Q: The target is a DUF4183 domain-containing protein from Bacillota, possibly a single domain of it: MATLFKLAITAETVTTVSTNPDVKRFFYTVDPQHIASEVLTIPATAFIDDQDNPVTTITEVTAGNGYYLLFINGALQQETLYTVSTTDVIIQDATNIPEDALVTLIVTNFVPNADSNTTIIT

The starting design is a 66-residue minibinder: SMSKAQRKMLRAMQAMDELEEEFKYQMKKIKKEAKETGDYEKGRANAKELKEGHIEDMKEVQKEYS

Modelled complex:
Amino acid sequence: MATLFKLAITAETVTTVSTNPDVKRFFYTVDPQHIASEVLTIPATAFIDDQDNPVTTITEVTAGNGYYLLFINGALQQETLYTVSTTDVIIQDATNIPEDALVTLIVTNFVPNADSNTTIIT
Amino acid sequence: SMSKAQRKMLRAMQAMDELEEEFKYQMKKIKKEAKETGDYEKGRANAKELKEGHIEDMKEVQKEYS
Repeated sequence: MATLFKLAITAETVTTVSTNPDVKRFFYTVDPQHIASEVLTIPATAFIDDQDNPVTTITEVTAGNGYYLLFINGALQQETLYTVSTTDVIIQDATNIPEDALVTLIVTNFVPNADSNTTIIT
Repeated sequence: SMSKAQRKMLRAMQAMDELEEEFKYQMKKIKKEAKETGDYEKGRANAKELKEGHIEDMKEVQKEYS
């Protein structure tokens, strides 16, 4: 049983070439209450996704396997000005961000179709 | 009438869209070649290189348009 399951996972991995983008989008309107000491700290739960659903956690980029894009009122931000975690987004130098600015975070990770690896072929 | 900032944002989005379309096109070629030759190890190596180059190109767009 375990040997057959391991062989199925190995066979799928051998034939899987794809690394496809998996894109998540998060939207937030700036609330000045999240700005303190020139830093904007956005709780994950303050975002909504592109399906208008509440967000519970933010998807992180796996190191070397994706990238973030962050926009403030449509202005693209350099990665050095912000950090992303599953619980918050922290944006530095926030004193110039206008009230009610729209923050858009796009998270792209590259994934194989590896979930089919758990299919048991018996 | 779009502002300078709006035009810069539009150009950034267009550049990123072009990179994404090129990535999809090249990935399809790599998958097809791997199936045709049976050399999936080479296919995975080529896909990894394409991914790494795409990530770097996206970071260059961020530097140029930020």

What is the site like?

A: It includes the target's stretch from Thr13 to Pro21, much of Gly64 to Glu79, and Phe110 with Asn113 to Asp115. Nonpolar and aromatic side chains such as Val17, Tyr67 and Leu69 lie among polar ones. All structures and outcomes here are computed predictions, not measurements.

Q: What does S1G/M16I do to the binder?

A: Ser1 is at the binder's tip and Met16 in helix 1. Their contacts are unknown, since the start has no reliable pose. This candidate far outperforms the start in silico and becomes the running best. Ile16 rests against target Leu69, while Gly1 makes no lasting contact. That nonpolar pairing is the likelier cause, though the swaps are not tested separately.

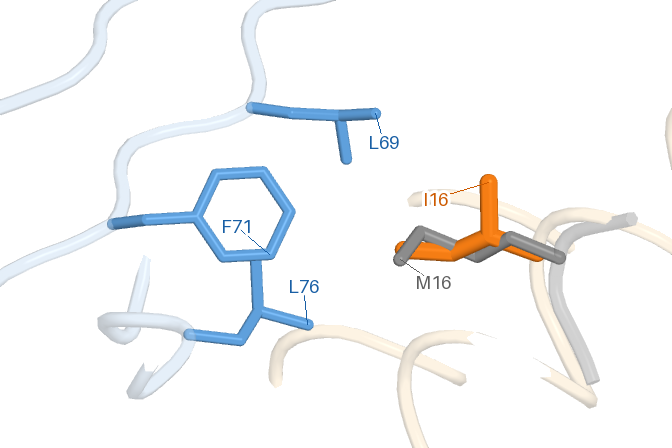
M16I beside target Leu69, Phe71 and Leu76, with the old side chain gray, the new one orange and target residues blue. Here and below, any dashes link polar atoms that lie close in one sampled model; the description keeps to bonds found in a majority of the models.

Q: How about R44K/S66V?

A: Arg44, in helix 2, hydrogen-bonds to the backbone of target Val14 and Thr16 and lies against Thr16 and Val17. The binder's terminal Ser66 touches target Gln77 and Gln78. The candidate underperforms badly in silico. Lys44 keeps the packing without the hydrogen bonds, Val66 shifts to target Leu76, and binder Lys31 and Tyr40 lose some contact. Lysine probably cannot bridge backbone groups as arginine's broad tip does.

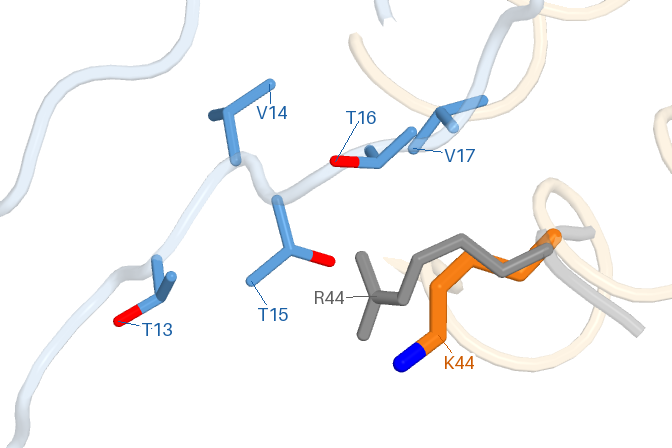
R44K with target Thr13 through Val17.

Q: And K51N/Q62L/K63Q?

A: All are in helix 2. Lys51 meets target Thr19 and Phe110 and hydrogen-bonds to Asn65. Gln62 touches target Leu69 and Leu76 and hydrogen-bonds to Tyr82 and the Tyr68 backbone. Lys63 has no stable partner. In silico, this set far underperforms the running best, and no dependable pose remains. Lost interactions at 51 or 62 could be responsible.

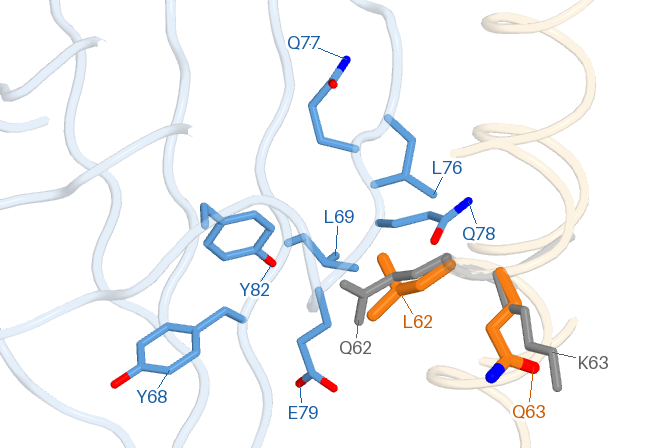
Q62L/K63Q overlaid on the earlier design's pose, near target Tyr68, Leu69, Leu76 and Tyr82.

Q: What happens with M9E/Y40K/K51M?

A: Met9, in helix 1, covers target Gly74 and Ala75, and Tyr40, in helix 2, covers target Val14, Thr15 and Val17. Lys51 has its bond to target Asn65. The candidate underperforms in silico. Glu9 keeps the same neighbors, but Lys40 only grazes target Thr13 and Val17, and Met51 retains just target Phe110. Binder Arg44 also loses its backbone bonds, so the cost may be shared among several losses.

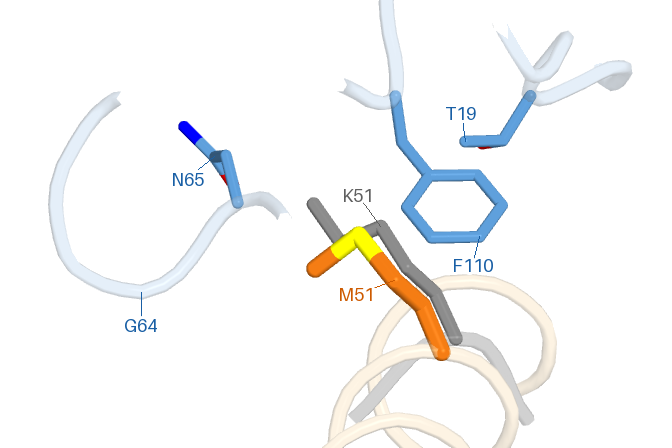
K51M among target Thr19, Asn65 and Phe110.

Q: Where does K31E/N46D/E56A lead?

A: Lys31, in helix 1, lies against target Val17 and Ser18, while Asn46 and Glu56, in helix 2, have no consistent target contact. This candidate outperforms the running best in silico, and all three swaps carry forward. Glu31 touches only target Val17, Asp46 and Ala56 stay out of contact, and binder Arg44 stops packing against target Thr16. The contacts do not explain the gain.

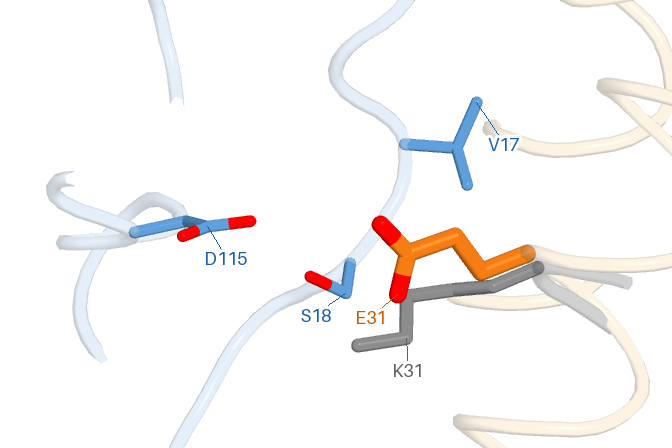
K31E near target Val17, Ser18 and Asp115.

Q: What about I30L/I55F?

A: Ile30, in helix 1, brushes target Val17, and Ile55, in helix 2, sits against target Asn65, Gly66 and Phe110. The pair underperforms by a wide margin in silico. Leu30 remains peripheral, while Phe55 adds target Tyr67. Helix 1 gains contact with target Phe71 and Tyr67 but loses some at Ala75 and Val17, suggesting that the bulky ring shifts how the binder sits.

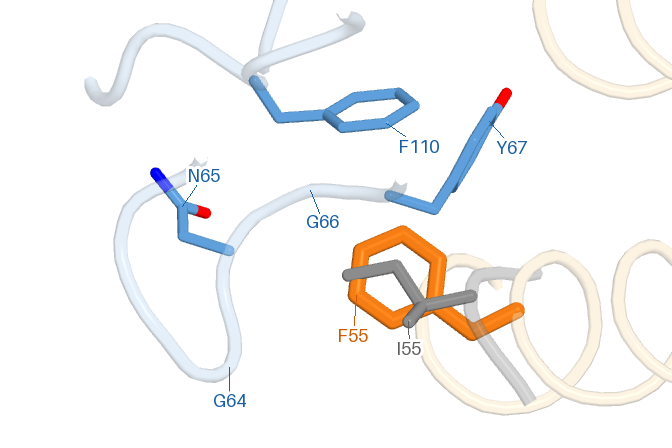
I55F beside target Asn65, Gly66, Tyr67 and Phe110.

Q: How does A47L/K51V/M58Y fare?

A: Along helix 2, Ala47 skims target Val17 and Thr19, Lys51 spans target Thr19, Asn65 and Phe110, and Met58 leans on target Tyr67. In silico the candidate underperforms severely and cannot be placed with confidence. Crowding at 47 or 58 and loss of the lysine's hydrogen bond are all plausible causes.

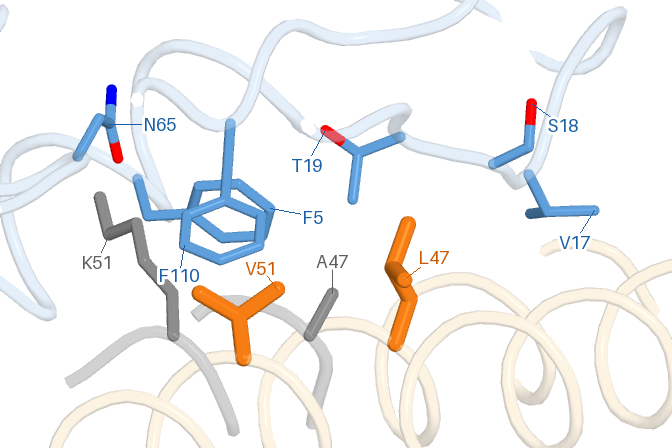
A47L/K51V with target Val17, Thr19, Asn65 and Phe110.

Q: And E31Y/K63T?

A: Glu31 rests on target Val17, and Lys63 now just reaches target Gln78. This candidate underperforms in silico. Tyr31 keeps target Val17 and adds a hydrogen bond to Asn117, but Thr63 has no regular partner and binder Ala34 leaves target Val17. The larger ring may disturb neighboring packing.

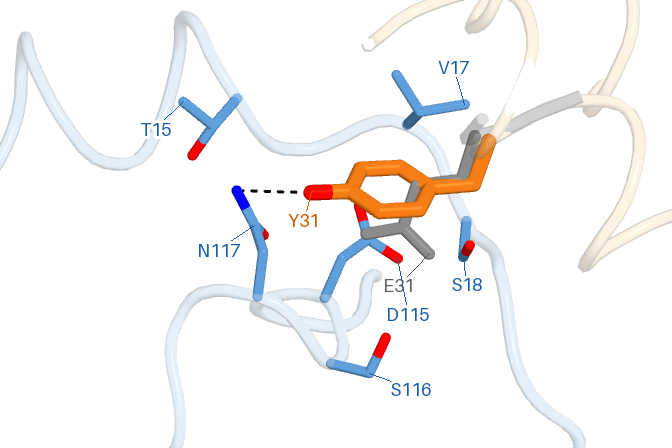
E31Y near target Val17, Ser18 and Asn117.

Q: What comes of M27Q/Y40K?

A: Met27, in helix 1, lies across target Ser18 and Thr19, and Tyr40 across target Val14, Thr15 and Val17. Together the swaps underperform heavily in silico. Gln27 touches target Ser18 and hydrogen-bonds to the Thr19 backbone, Lys40 keeps only target Val17, and binder Lys51 loses target Thr19. New hydrogen bonds, including one from binder Glu31 to target Ser18, apparently fail to repay the lost packing.

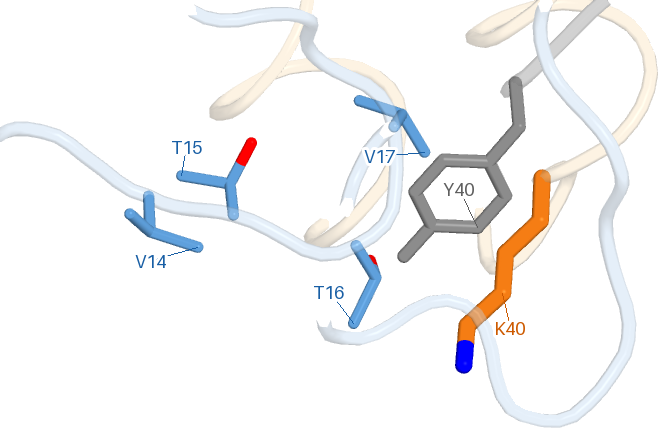
Y40K with target Val14 through Val17.

Q: What does Q62Y do?

A: Gln62 bonds to the backbone of target Tyr68 and nestles against Leu69 and Leu76. The swap far underperforms in silico, leaving no trustworthy pose. A large, rigid ring may not fit this spot.

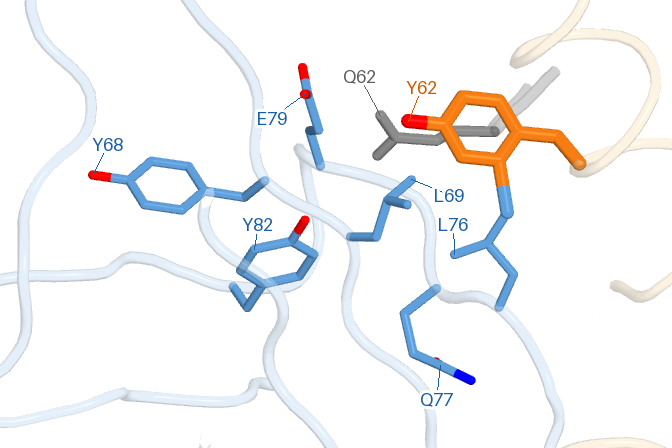
Q62Y among target Tyr68, Leu69, Leu76 and Glu79.

Q: And M27Q alone?

A: This replaces only the methionine lying over target Ser18 and Thr19. It underperforms in silico, though by less than with Y40K. Gln27 touches target Thr19 and hydrogen-bonds to both its backbone and side chain, and binder Glu31 gains a bond to target Ser18. Nonpolar cover seems more useful here, perhaps because a polar group must shed water to form those bonds.

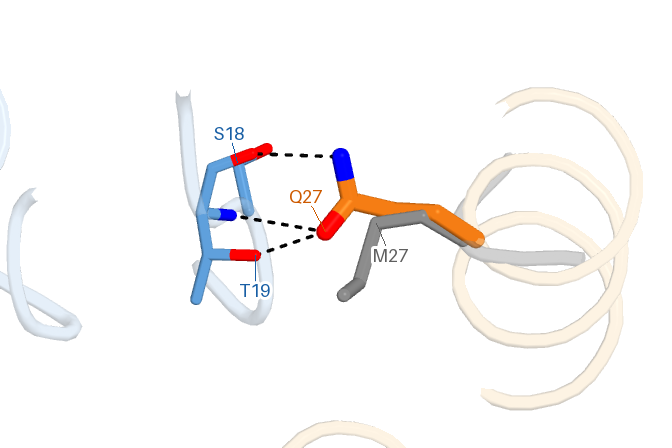
M27Q beside target Ser18 and Thr19.

Q: How does I55V/M58R turn out?

A: Ile55 contacts target Asn65, Gly66 and Phe110, and Met58 contacts target Tyr67. In silico, the pair greatly underperforms the running best and yields no convincing placement. Shortening one nonpolar side chain and putting a charge in place of the other probably undermines packing against the target's rings.

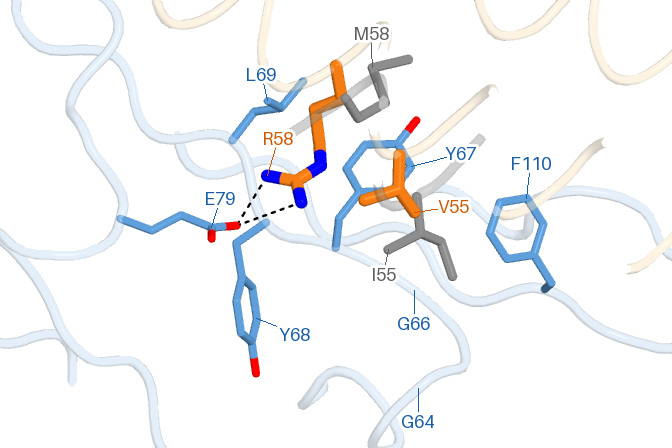
I55V/M58R with target Gly66, Tyr67, Leu69 and Phe110.

Q: What about A47I?

A: Ala47 makes only glancing contact with target Val17 and Thr19. The candidate underperforms sharply in silico. Ile47 presses against target Val17, Ser18 and Thr19, and binder Lys59 gains a salt bridge to target Glu79, but binder Arg44 loses target Val17. Despite the added contact, the bulk may wedge the helix out of its preferred position.

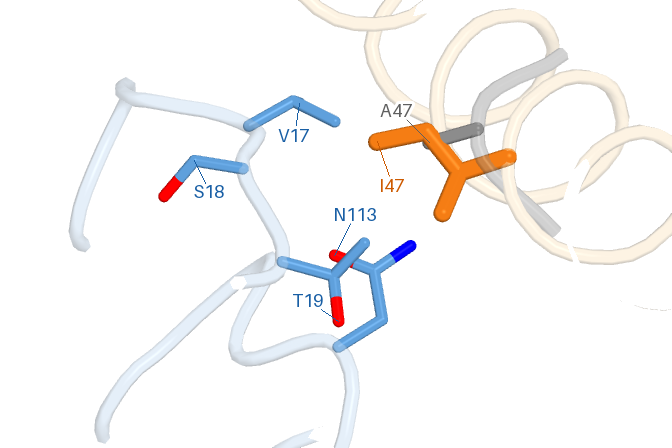
A47I beside target Val17, Ser18 and Thr19.

Q: And K51E/K63Q/Y65W?

A: Lys51 bonds to target Asn65 and touches Thr19 and Phe110. Lys63 and Tyr65, at the end of helix 2, graze target Gln78 and Leu76 respectively. This set far underperforms in silico. Gln63 and Trp65 remain marginal, whereas Glu51 keeps only target Phe110, and binder Tyr40 loses target Val14. The charge reversal is the main suspect, though it is not isolated.

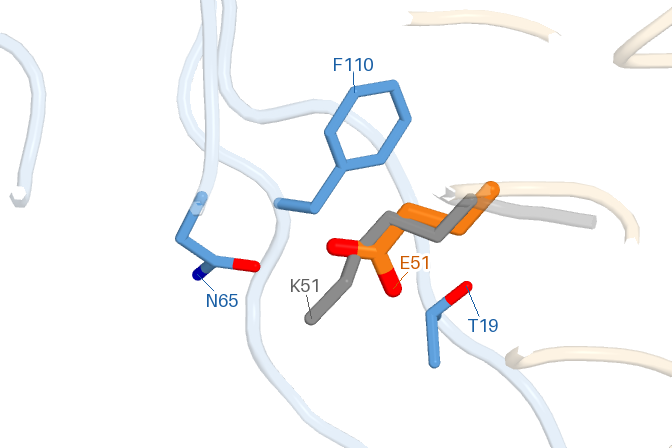
K51E with target Thr19, Asn65 and Phe110.

Q: What follows from Y40I/S66L?

A: Tyr40 spans target Val14, Thr15 and Val17. Ser66 touches target Gln77 and Gln78, and in the running best also hydrogen-bonds to the latter. By a large margin, the candidate underperforms in silico. Ile40 reaches only target Val17, and Leu66 only target Gln78, without the bond. Both cover less of the site, which may outweigh a new bond from binder Glu31 to target Ser18.

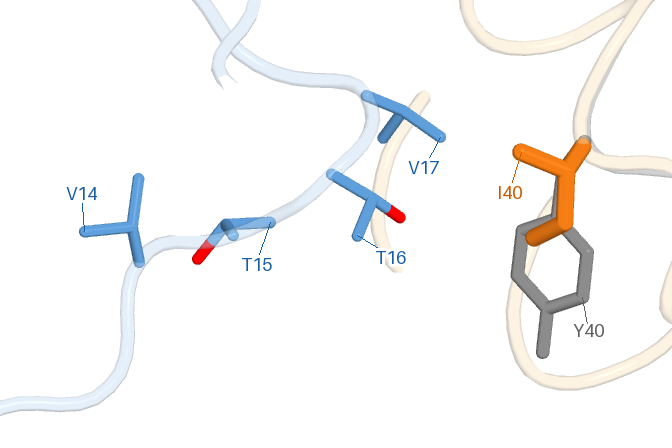
Y40I near target Val14, Thr15 and Val17.

Q: How about Q62M?

A: Gln62 still holds the backbone of target Tyr68 and touches Leu69 and Leu76. This candidate outperforms in silico and becomes the running best. Met62 gives up the hydrogen bond and settles against target Tyr67, Leu69 and Glu79. Binder Lys59 forms a salt bridge with target Glu79 and binder Glu31 bonds to target Ser18, although binder Tyr40 and Ile55 lose target Val14 and Gly66 respectively. A flexible, unbranched nonpolar chain may fit where tyrosine, and possibly leucine, cannot.

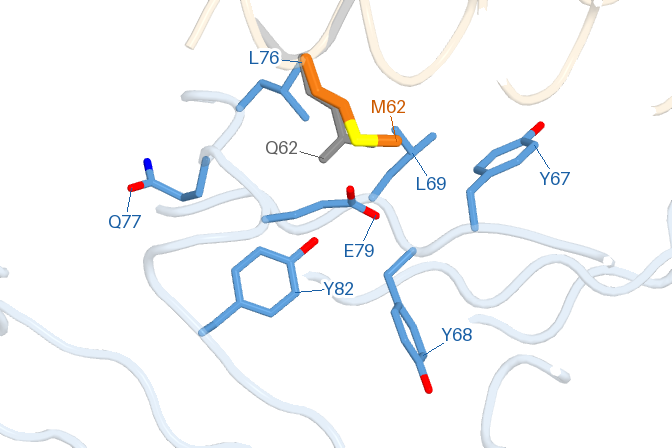
Q62M among target Tyr67, Tyr68, Leu69 and Glu79.

Q: What happens with G43R?

A: Gly43, in helix 2, lightly touches target Val17. The swap underperforms drastically in silico, with no credible pose. The helix probably passes too close to the target here to leave room for arginine.

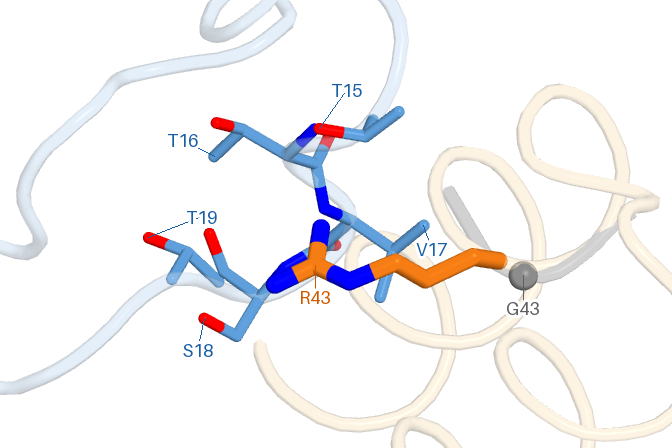
G43R overlaid on the earlier design's pose, with target Thr15 through Thr19.

Q: And F23M?

A: Phe23, in helix 1, lies against target Phe110. In silico this candidate far underperforms the running best. Met23 still meets that ring, binder Arg44 gains packing with target Val14, and binder His54 bonds to target Tyr67, while binder Ser66 loses target Leu76. These changes hardly explain so large a drop, but the pairing of two aromatic rings may matter.

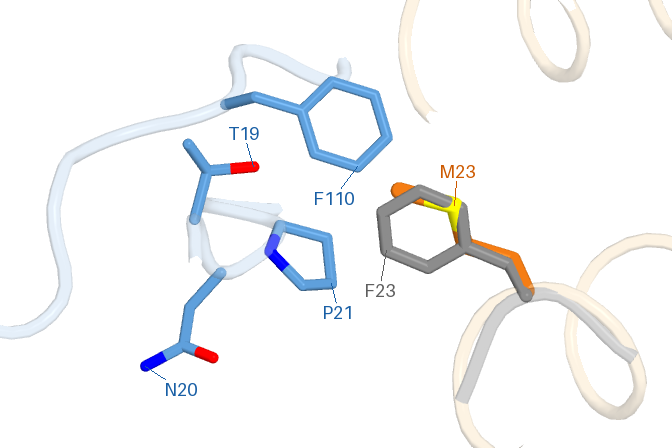
F23M beside target Thr19, Pro21 and Phe110.

Q: Which design is best overall?

A: The one carrying S1G/M16I/K31E/N46D/E56A/Q62M. It far outperforms the start in silico and has a confidently predicted interface.

Its sequence is: GMSKAQRKMLRAMQAIDELEEEFKYQMKKIEKEAKETGDYEKGRADAKELKEGHIADMKEVMKEYS

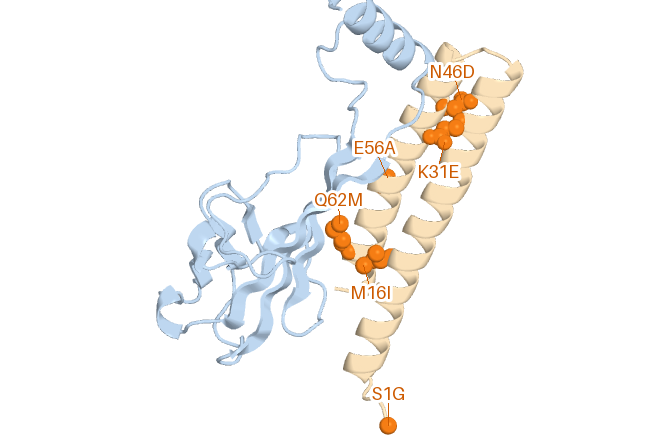
The whole final complex, with the target pale blue, the binder pale orange and side chains that differ from the start as orange spheres.

Q: What does this target want from a binder?

A: The predictions favor nonpolar packing on the target's strands: binder Ile16, Met58 and Met62 around target Leu69, the two methionines also on Tyr67, and binder Phe23, His54 and Ile55 around target Phe110. Single swaps support an aromatic ring at 23 and methionine at 62.

Along target Val14 to Thr19, they favor methionine at binder position 27, small residues at 43 and 47, a broad ring at 40, and arginine at 44 to bond with the backbone. Lysine at 51 reaches target Asn65. The evidence for 16, 40, 44, 51, 55 and 58 comes only from combined swaps. The modelled salt bridges from binder Lys48 and Lys59 to target Asp115 and Glu79 are not tested directly.

The predictions disfavor bulk at 43 and 47, a ring at 62 and probably at 55, and trading nonpolar packing for polar groups, even when those add hydrogen bonds.